Nanobody design against an Aeromonas HNH domain-containing protein

Target sequence: MGNIAKQRHQAAVRQSFHCFYCGLPMWEASPAALMQQYRLTPAEARLLQCTGEHLQPRGEGGSNQTVNIVAACRHCNGTRHKTPKVLSPEQYQKKVRARVGKGGWFPKGITSKVKGNKTNGV

Starting nanobody, numbered sequentially along the chain: EVQLVESGGGVVQPGRSLRLSCAASGFTFSEYYMHWVRQAPGKGLEWIGNIGLLGLTNYNPSLKSLVTISRDDSTNTLYLQMNSLRAEDTAIYYCARLVDFGRRITRGSAEDYWGKGTLVTVSS

Every structure here is predicted, and every outcome is inferred from those predictions rather than measured.

1. With tyrosine in place of Leu56 in the binder's CDR2, the candidate ranks about level with the starting design, which remains the current lead. Both side chains rest against target Arg97. An aromatic ring can stack with arginine, but here it brings no evident advantage over leucine.

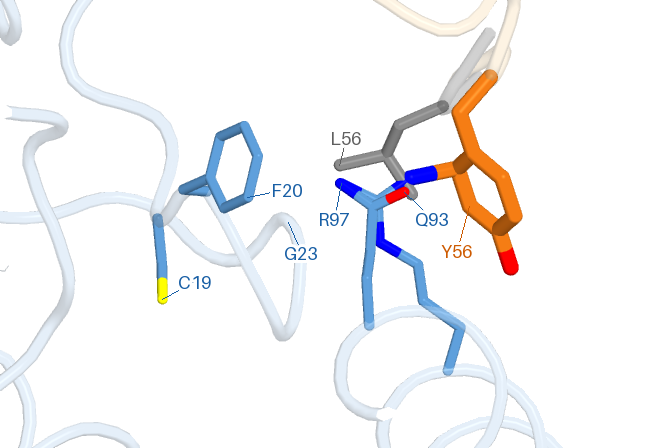
Binder position 56, with the old leucine in gray, the new tyrosine in orange and target residues including Gln93 and Arg97 in blue. Only one of the repeated predictions is pictured each time, with dashes for its possible hydrogen bonds; some don't hold up in repeat predictions, and the text doesn't count them.

2. Leucine in place of Tyr59, also in CDR2, leaves the ranking essentially unchanged and is not kept. Neither residue makes a lasting contact with the target, which probably explains the indifference.

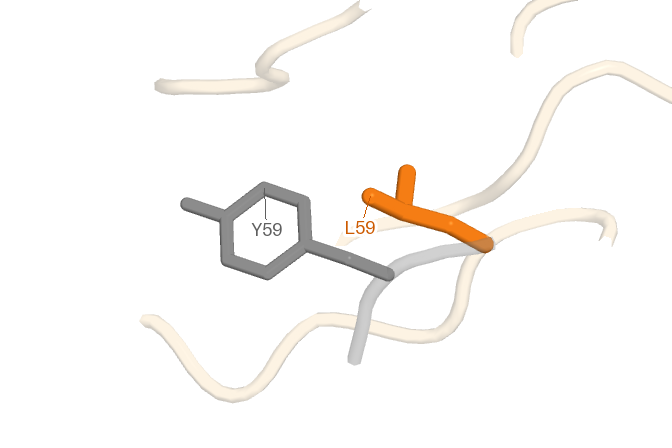
Leucine in place of binder Tyr59, with no target residue near enough to draw.

3. Leucine in place of Tyr32 in CDR1 makes the candidate far less likely to bind, by the model. The tyrosine lies against target Arg14, whereas the mutant cannot be placed reliably on the target. A flat ring may suit this arginine in a way that a branched aliphatic side chain does not.

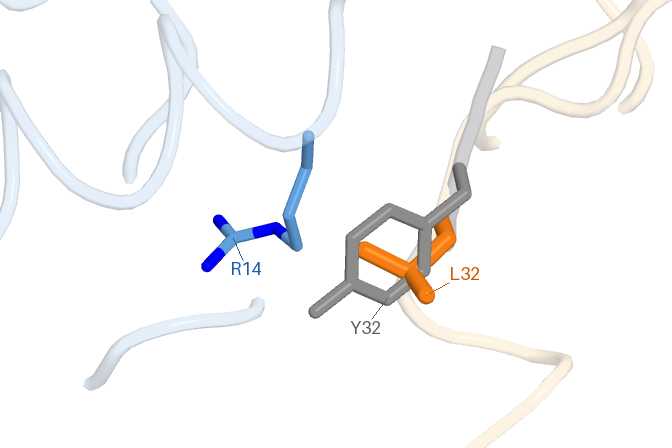
Leucine in place of binder Tyr32, beside target Arg14.

4. Glycine in place of Phe101 and valine in place of Arg103, both in CDR3, rank about the same as the current lead and are not adopted. Phe101 makes a backbone hydrogen bond with target Ser16 and touches His18, Pro25, Leu34 and Gln37; glycine has only a backbone bond to His18. Val103 keeps the arginine's contact with target Tyr38, adds Gln37, and trades a hydrogen bond to Val114 for one to Thr119. Losses and gains may cancel.

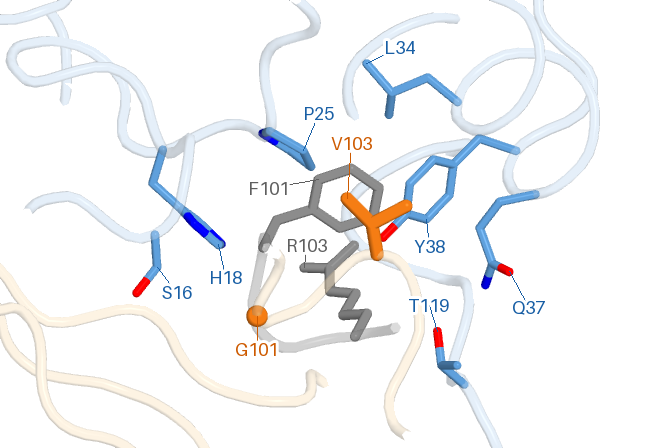
Glycine and valine in place of binder Phe101 and Arg103, with the old binder laid onto the new pose near target His18, Gln37, Tyr38 and Thr119.

5. A candidate with valine in place of Tyr32 and arginine in place of Phe101 ranks far lower. No dependable complex is predicted once the rings facing target Arg14 and the His18 region are gone. Losing Tyr32 could be enough, judging by candidate 3, but the two effects cannot be separated.

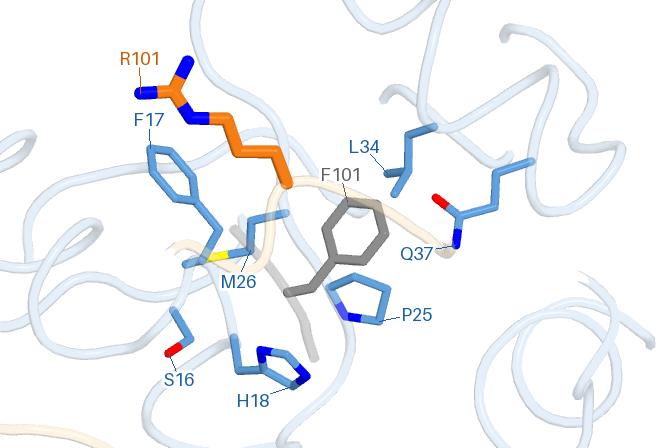
Arginine in place of binder Phe101, laid onto the earlier pose near target His18, Pro25, Leu34 and Gln37.

6. Asparagine in place of Leu98 and valine in place of Ile105, both in CDR3, send the ranking sharply down, and the binder's placement becomes uncertain. In the current lead, Leu98 bonds to target Ser16 through its backbone and Ile105 has no stable contact. Asparagine offers the same backbone groups, so these contacts do not explain the drop.

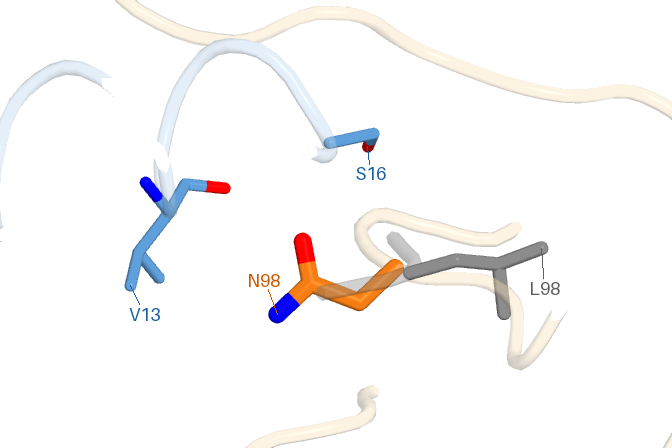
Asparagine in place of binder Leu98, near target Val13 and Ser16.

7. With phenylalanine in place of Leu54 in CDR2, the candidate ranks higher and becomes the current lead. The pose shifts, although both residues meet target Phe20, Glu90 and Gln93. The broader ring plausibly fits better against Phe20 and the nonpolar stems of the other two side chains.

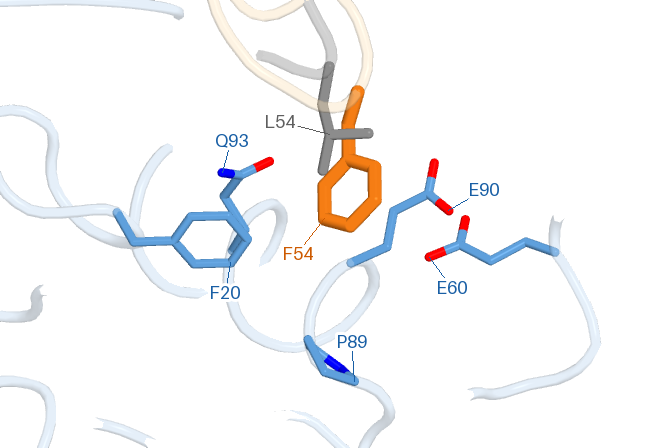
Phenylalanine in place of binder Leu54, among target Phe20, Pro89, Glu90 and Gln93.

8. Asparagine in place of Tyr32, combined with lysine in place of Phe54, makes binding much less likely, by the model. The rings that meet target Arg14 and Phe20 give way to polar side chains, and no convincing arrangement emerges. Lysine might in principle pair with target Glu90, but any such attraction does not rescue this combination.

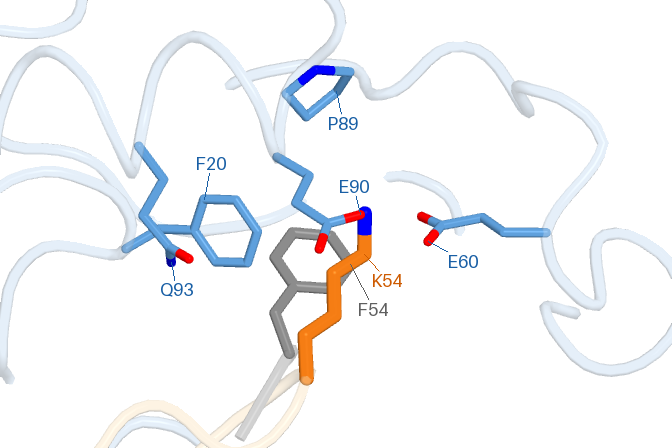
Lysine in place of binder Phe54, laid onto the earlier pose near target Phe20, Glu90 and Gln93.

9. Aspartate in place of Val99 in CDR3 ranks far below the current lead. The valine sits against target Val13 and Phe17 and shares a backbone hydrogen bond with Phe17; with aspartate, the model finds no trustworthy pose. The likely cost is burying a charge against nonpolar side chains.

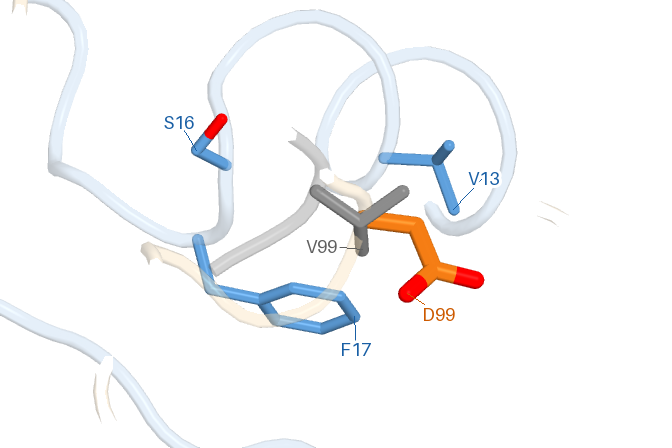
Aspartate in place of binder Val99, near target Val13, Ser16 and Phe17.

10. With histidine in place of Phe54, the candidate ranks lower. In a shifted pose, histidine hydrogen-bonds to target Gln93 and touches Arg97, but leaves Phe20 and Glu90. Elsewhere, binder Tyr33 gains contact with target Ser16 and His18, binder Leu56 moves from target Gln93 to Gly23, and binder Asn58 loses its bond to Arg97. The new interactions apparently do not repay the lost nonpolar contact with Phe20.

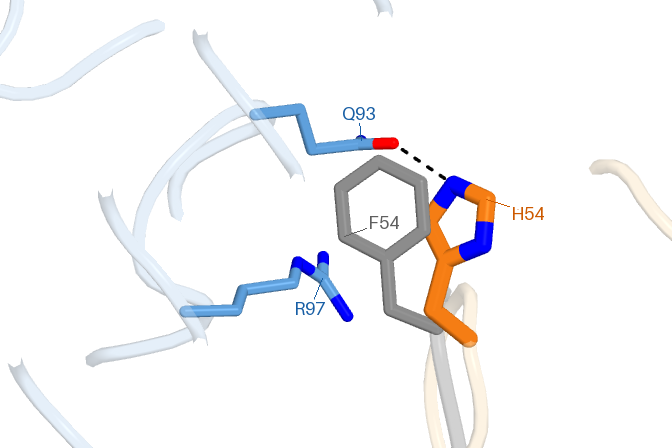
Histidine in place of binder Phe54, with the old binder laid onto the new pose near target Gln93 and Arg97.

11. Threonine in place of Tyr32 and leucine in place of Phe54 together rank much lower, with no reliable placement. Leucine merely restores the starting residue, which can reach target Phe20, so this is the starting design with one mutation. The loss of a defined pose therefore points to the missing tyrosine at target Arg14.

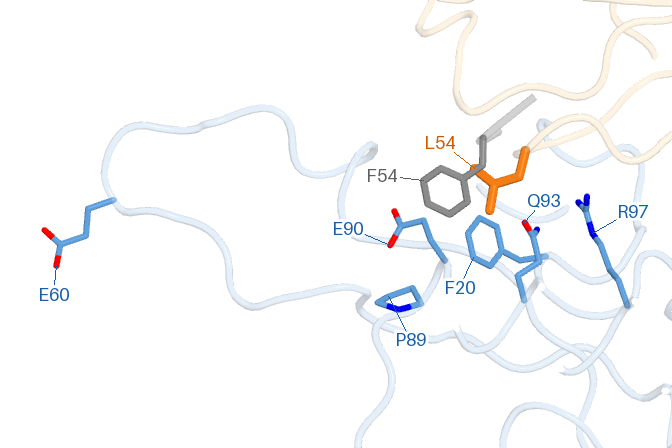
Leucine in place of binder Phe54, near target Phe20, Glu90 and Gln93.

12. A candidate carrying glycine in place of Phe54 and glutamate in place of Val99 is far less likely to bind, by the model, and its geometry is unresolved. One mutation removes the side chain at target Phe20, and the other introduces a charge where valine meets target Val13 and Phe17. Either could contribute.

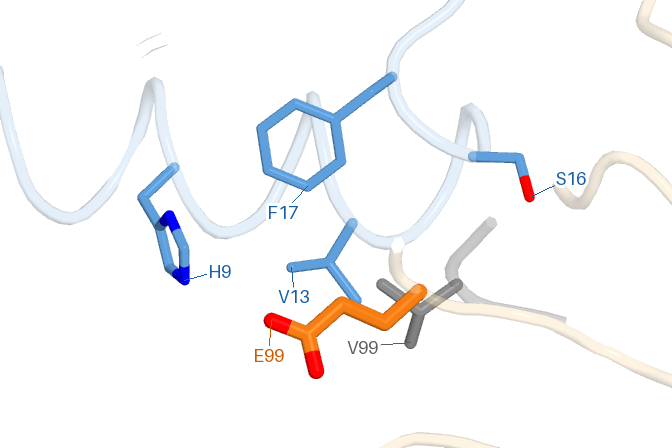
Glutamate in place of binder Val99, near target His9, Val13 and Phe17.

13. Threonine in place of Leu53 in CDR2, with glycine in place of Phe101, ranks higher, and both mutations enter the current lead. Threonine keeps the leucine's contact with target Phe20. Phe101 had been resting on target Ser16 and His18; in the shifted pose, glycine bonds backbone to backbone with Ser16, and binder Tyr33 picks up His18. A more flexible CDR3 may settle more easily, but neither mutation can be credited alone.

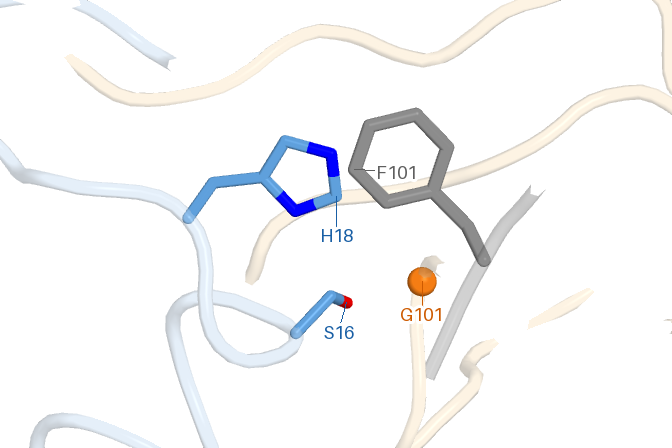
Glycine in place of binder Phe101, beside target Ser16 and His18.

14. Glycine in place of Val99 lowers the ranking. Where valine presses against target Val13 and Phe17, glycine only grazes Val13 and Ser16. The decline is milder than with aspartate earlier, suggesting that leaving this nonpolar patch uncovered costs less than putting a negative charge on it.

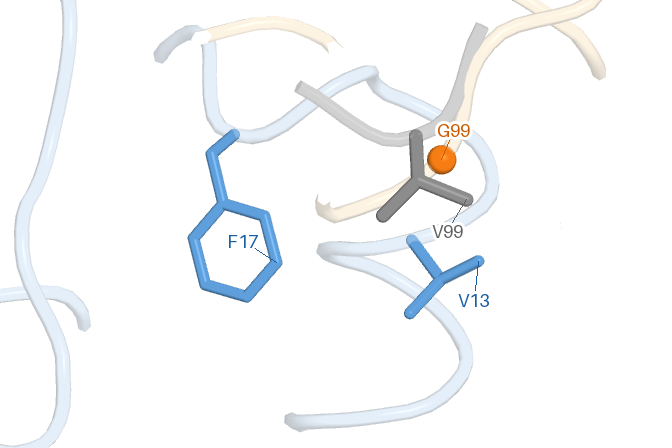
Glycine in place of binder Val99, near target Val13 and Phe17.

15. With serine in place of Tyr32 and aspartate in place of Asn50 in CDR2, the candidate ranks far lower and has no credible docking arrangement. In the current lead, Tyr32 lies against target Arg14, while Asn50 only brushes target His18. Earlier results cast suspicion on the lost tyrosine, though the added charge may matter too.

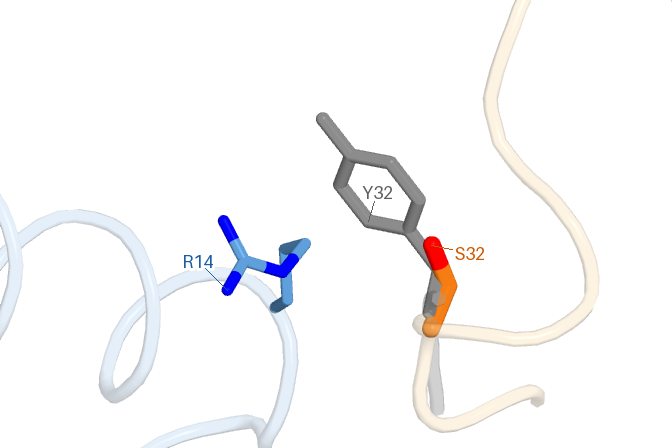
Serine in place of binder Tyr32, beside target Arg14.

16. Tryptophan in place of Tyr33 in CDR1 makes the candidate more likely to bind, by the model, and it becomes the current lead. Tryptophan retains the backbone bond with target Arg14 and the contacts with Gln15 and His18. New hydrogen bonds appear elsewhere, from binder Thr53, Asn58 and Ile105 to target Gln93, Gly23 and Gly121, respectively. The larger ring may seat the neighboring loops more favorably.

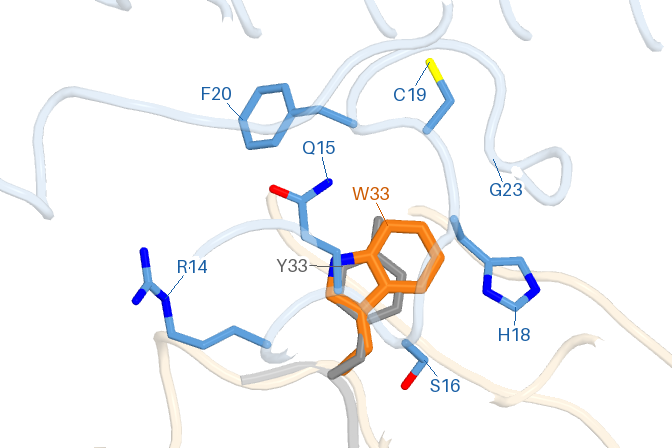
Tryptophan in place of binder Tyr33, among target Arg14, Gln15, His18 and Gly23.

17. Proline in place of Ala110 in CDR3 ranks on a par with the current lead and is not carried forward. Neither residue steadily engages the target. The backbone bond between binder Ile105 and target Gly121 disappears, which suggests that it contributes little.

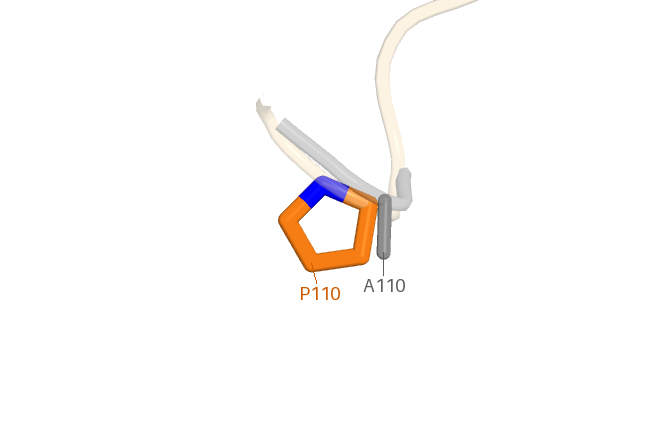
Proline in place of binder Ala110, with no target residue near enough to draw.

The best design overall is candidate 16, which carries threonine in place of Leu53, phenylalanine in place of Leu54, glycine in place of Phe101 and tryptophan in place of Tyr33. It ranks far higher than the starting design, and its interface is predicted with confidence.

Final sequence: EVQLVESGGGVVQPGRSLRLSCAASGFTFSEYWMHWVRQAPGKGLEWIGNIGTFGLTNYNPSLKSLVTISRDDSTNTLYLQMNSLRAEDTAIYYCARLVDGGRRITRGSAEDYWGKGTLVTVSS

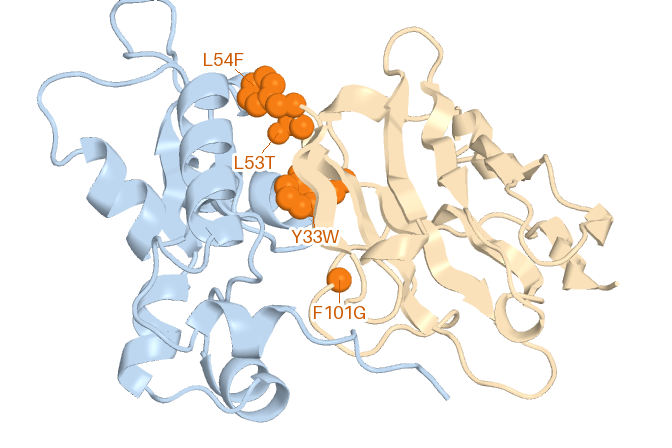
The whole final complex, with the target in pale blue, the binder in pale orange and side chains that differ from the start as orange spheres.

The predictions favor a binder that holds the target's Val13 to His18 stretch with CDR1 and CDR3 while CDR2 covers target Phe20, Gln93 and Arg97. The best-supported binder side chains are tyrosine at 32 against target Arg14, tryptophan at 33 against Gln15 and His18, phenylalanine at 54 against Phe20, and nonpolar valine at 99 against Val13 and Phe17. The smaller threonine at 53 and glycine at 101 are favored as a pair. Hydrogen bonds from binder His35, Leu98 and Gly101 to target Ser16, and from binder Thr57 and Asn58 to target Arg97, support this arrangement, though their individual worth is untested.

The predictions disfavor replacing binder Tyr32 with a nonaromatic residue, putting an acid or glycine at 99, exchanging the ring at 54 for polar histidine, and combining asparagine at 98 with valine at 105. The mutations tried at 56, 59 and 110 make little difference. Overall, the favored designs keep the aromatic and nonpolar contacts intact and enlarge them at 33 and 54.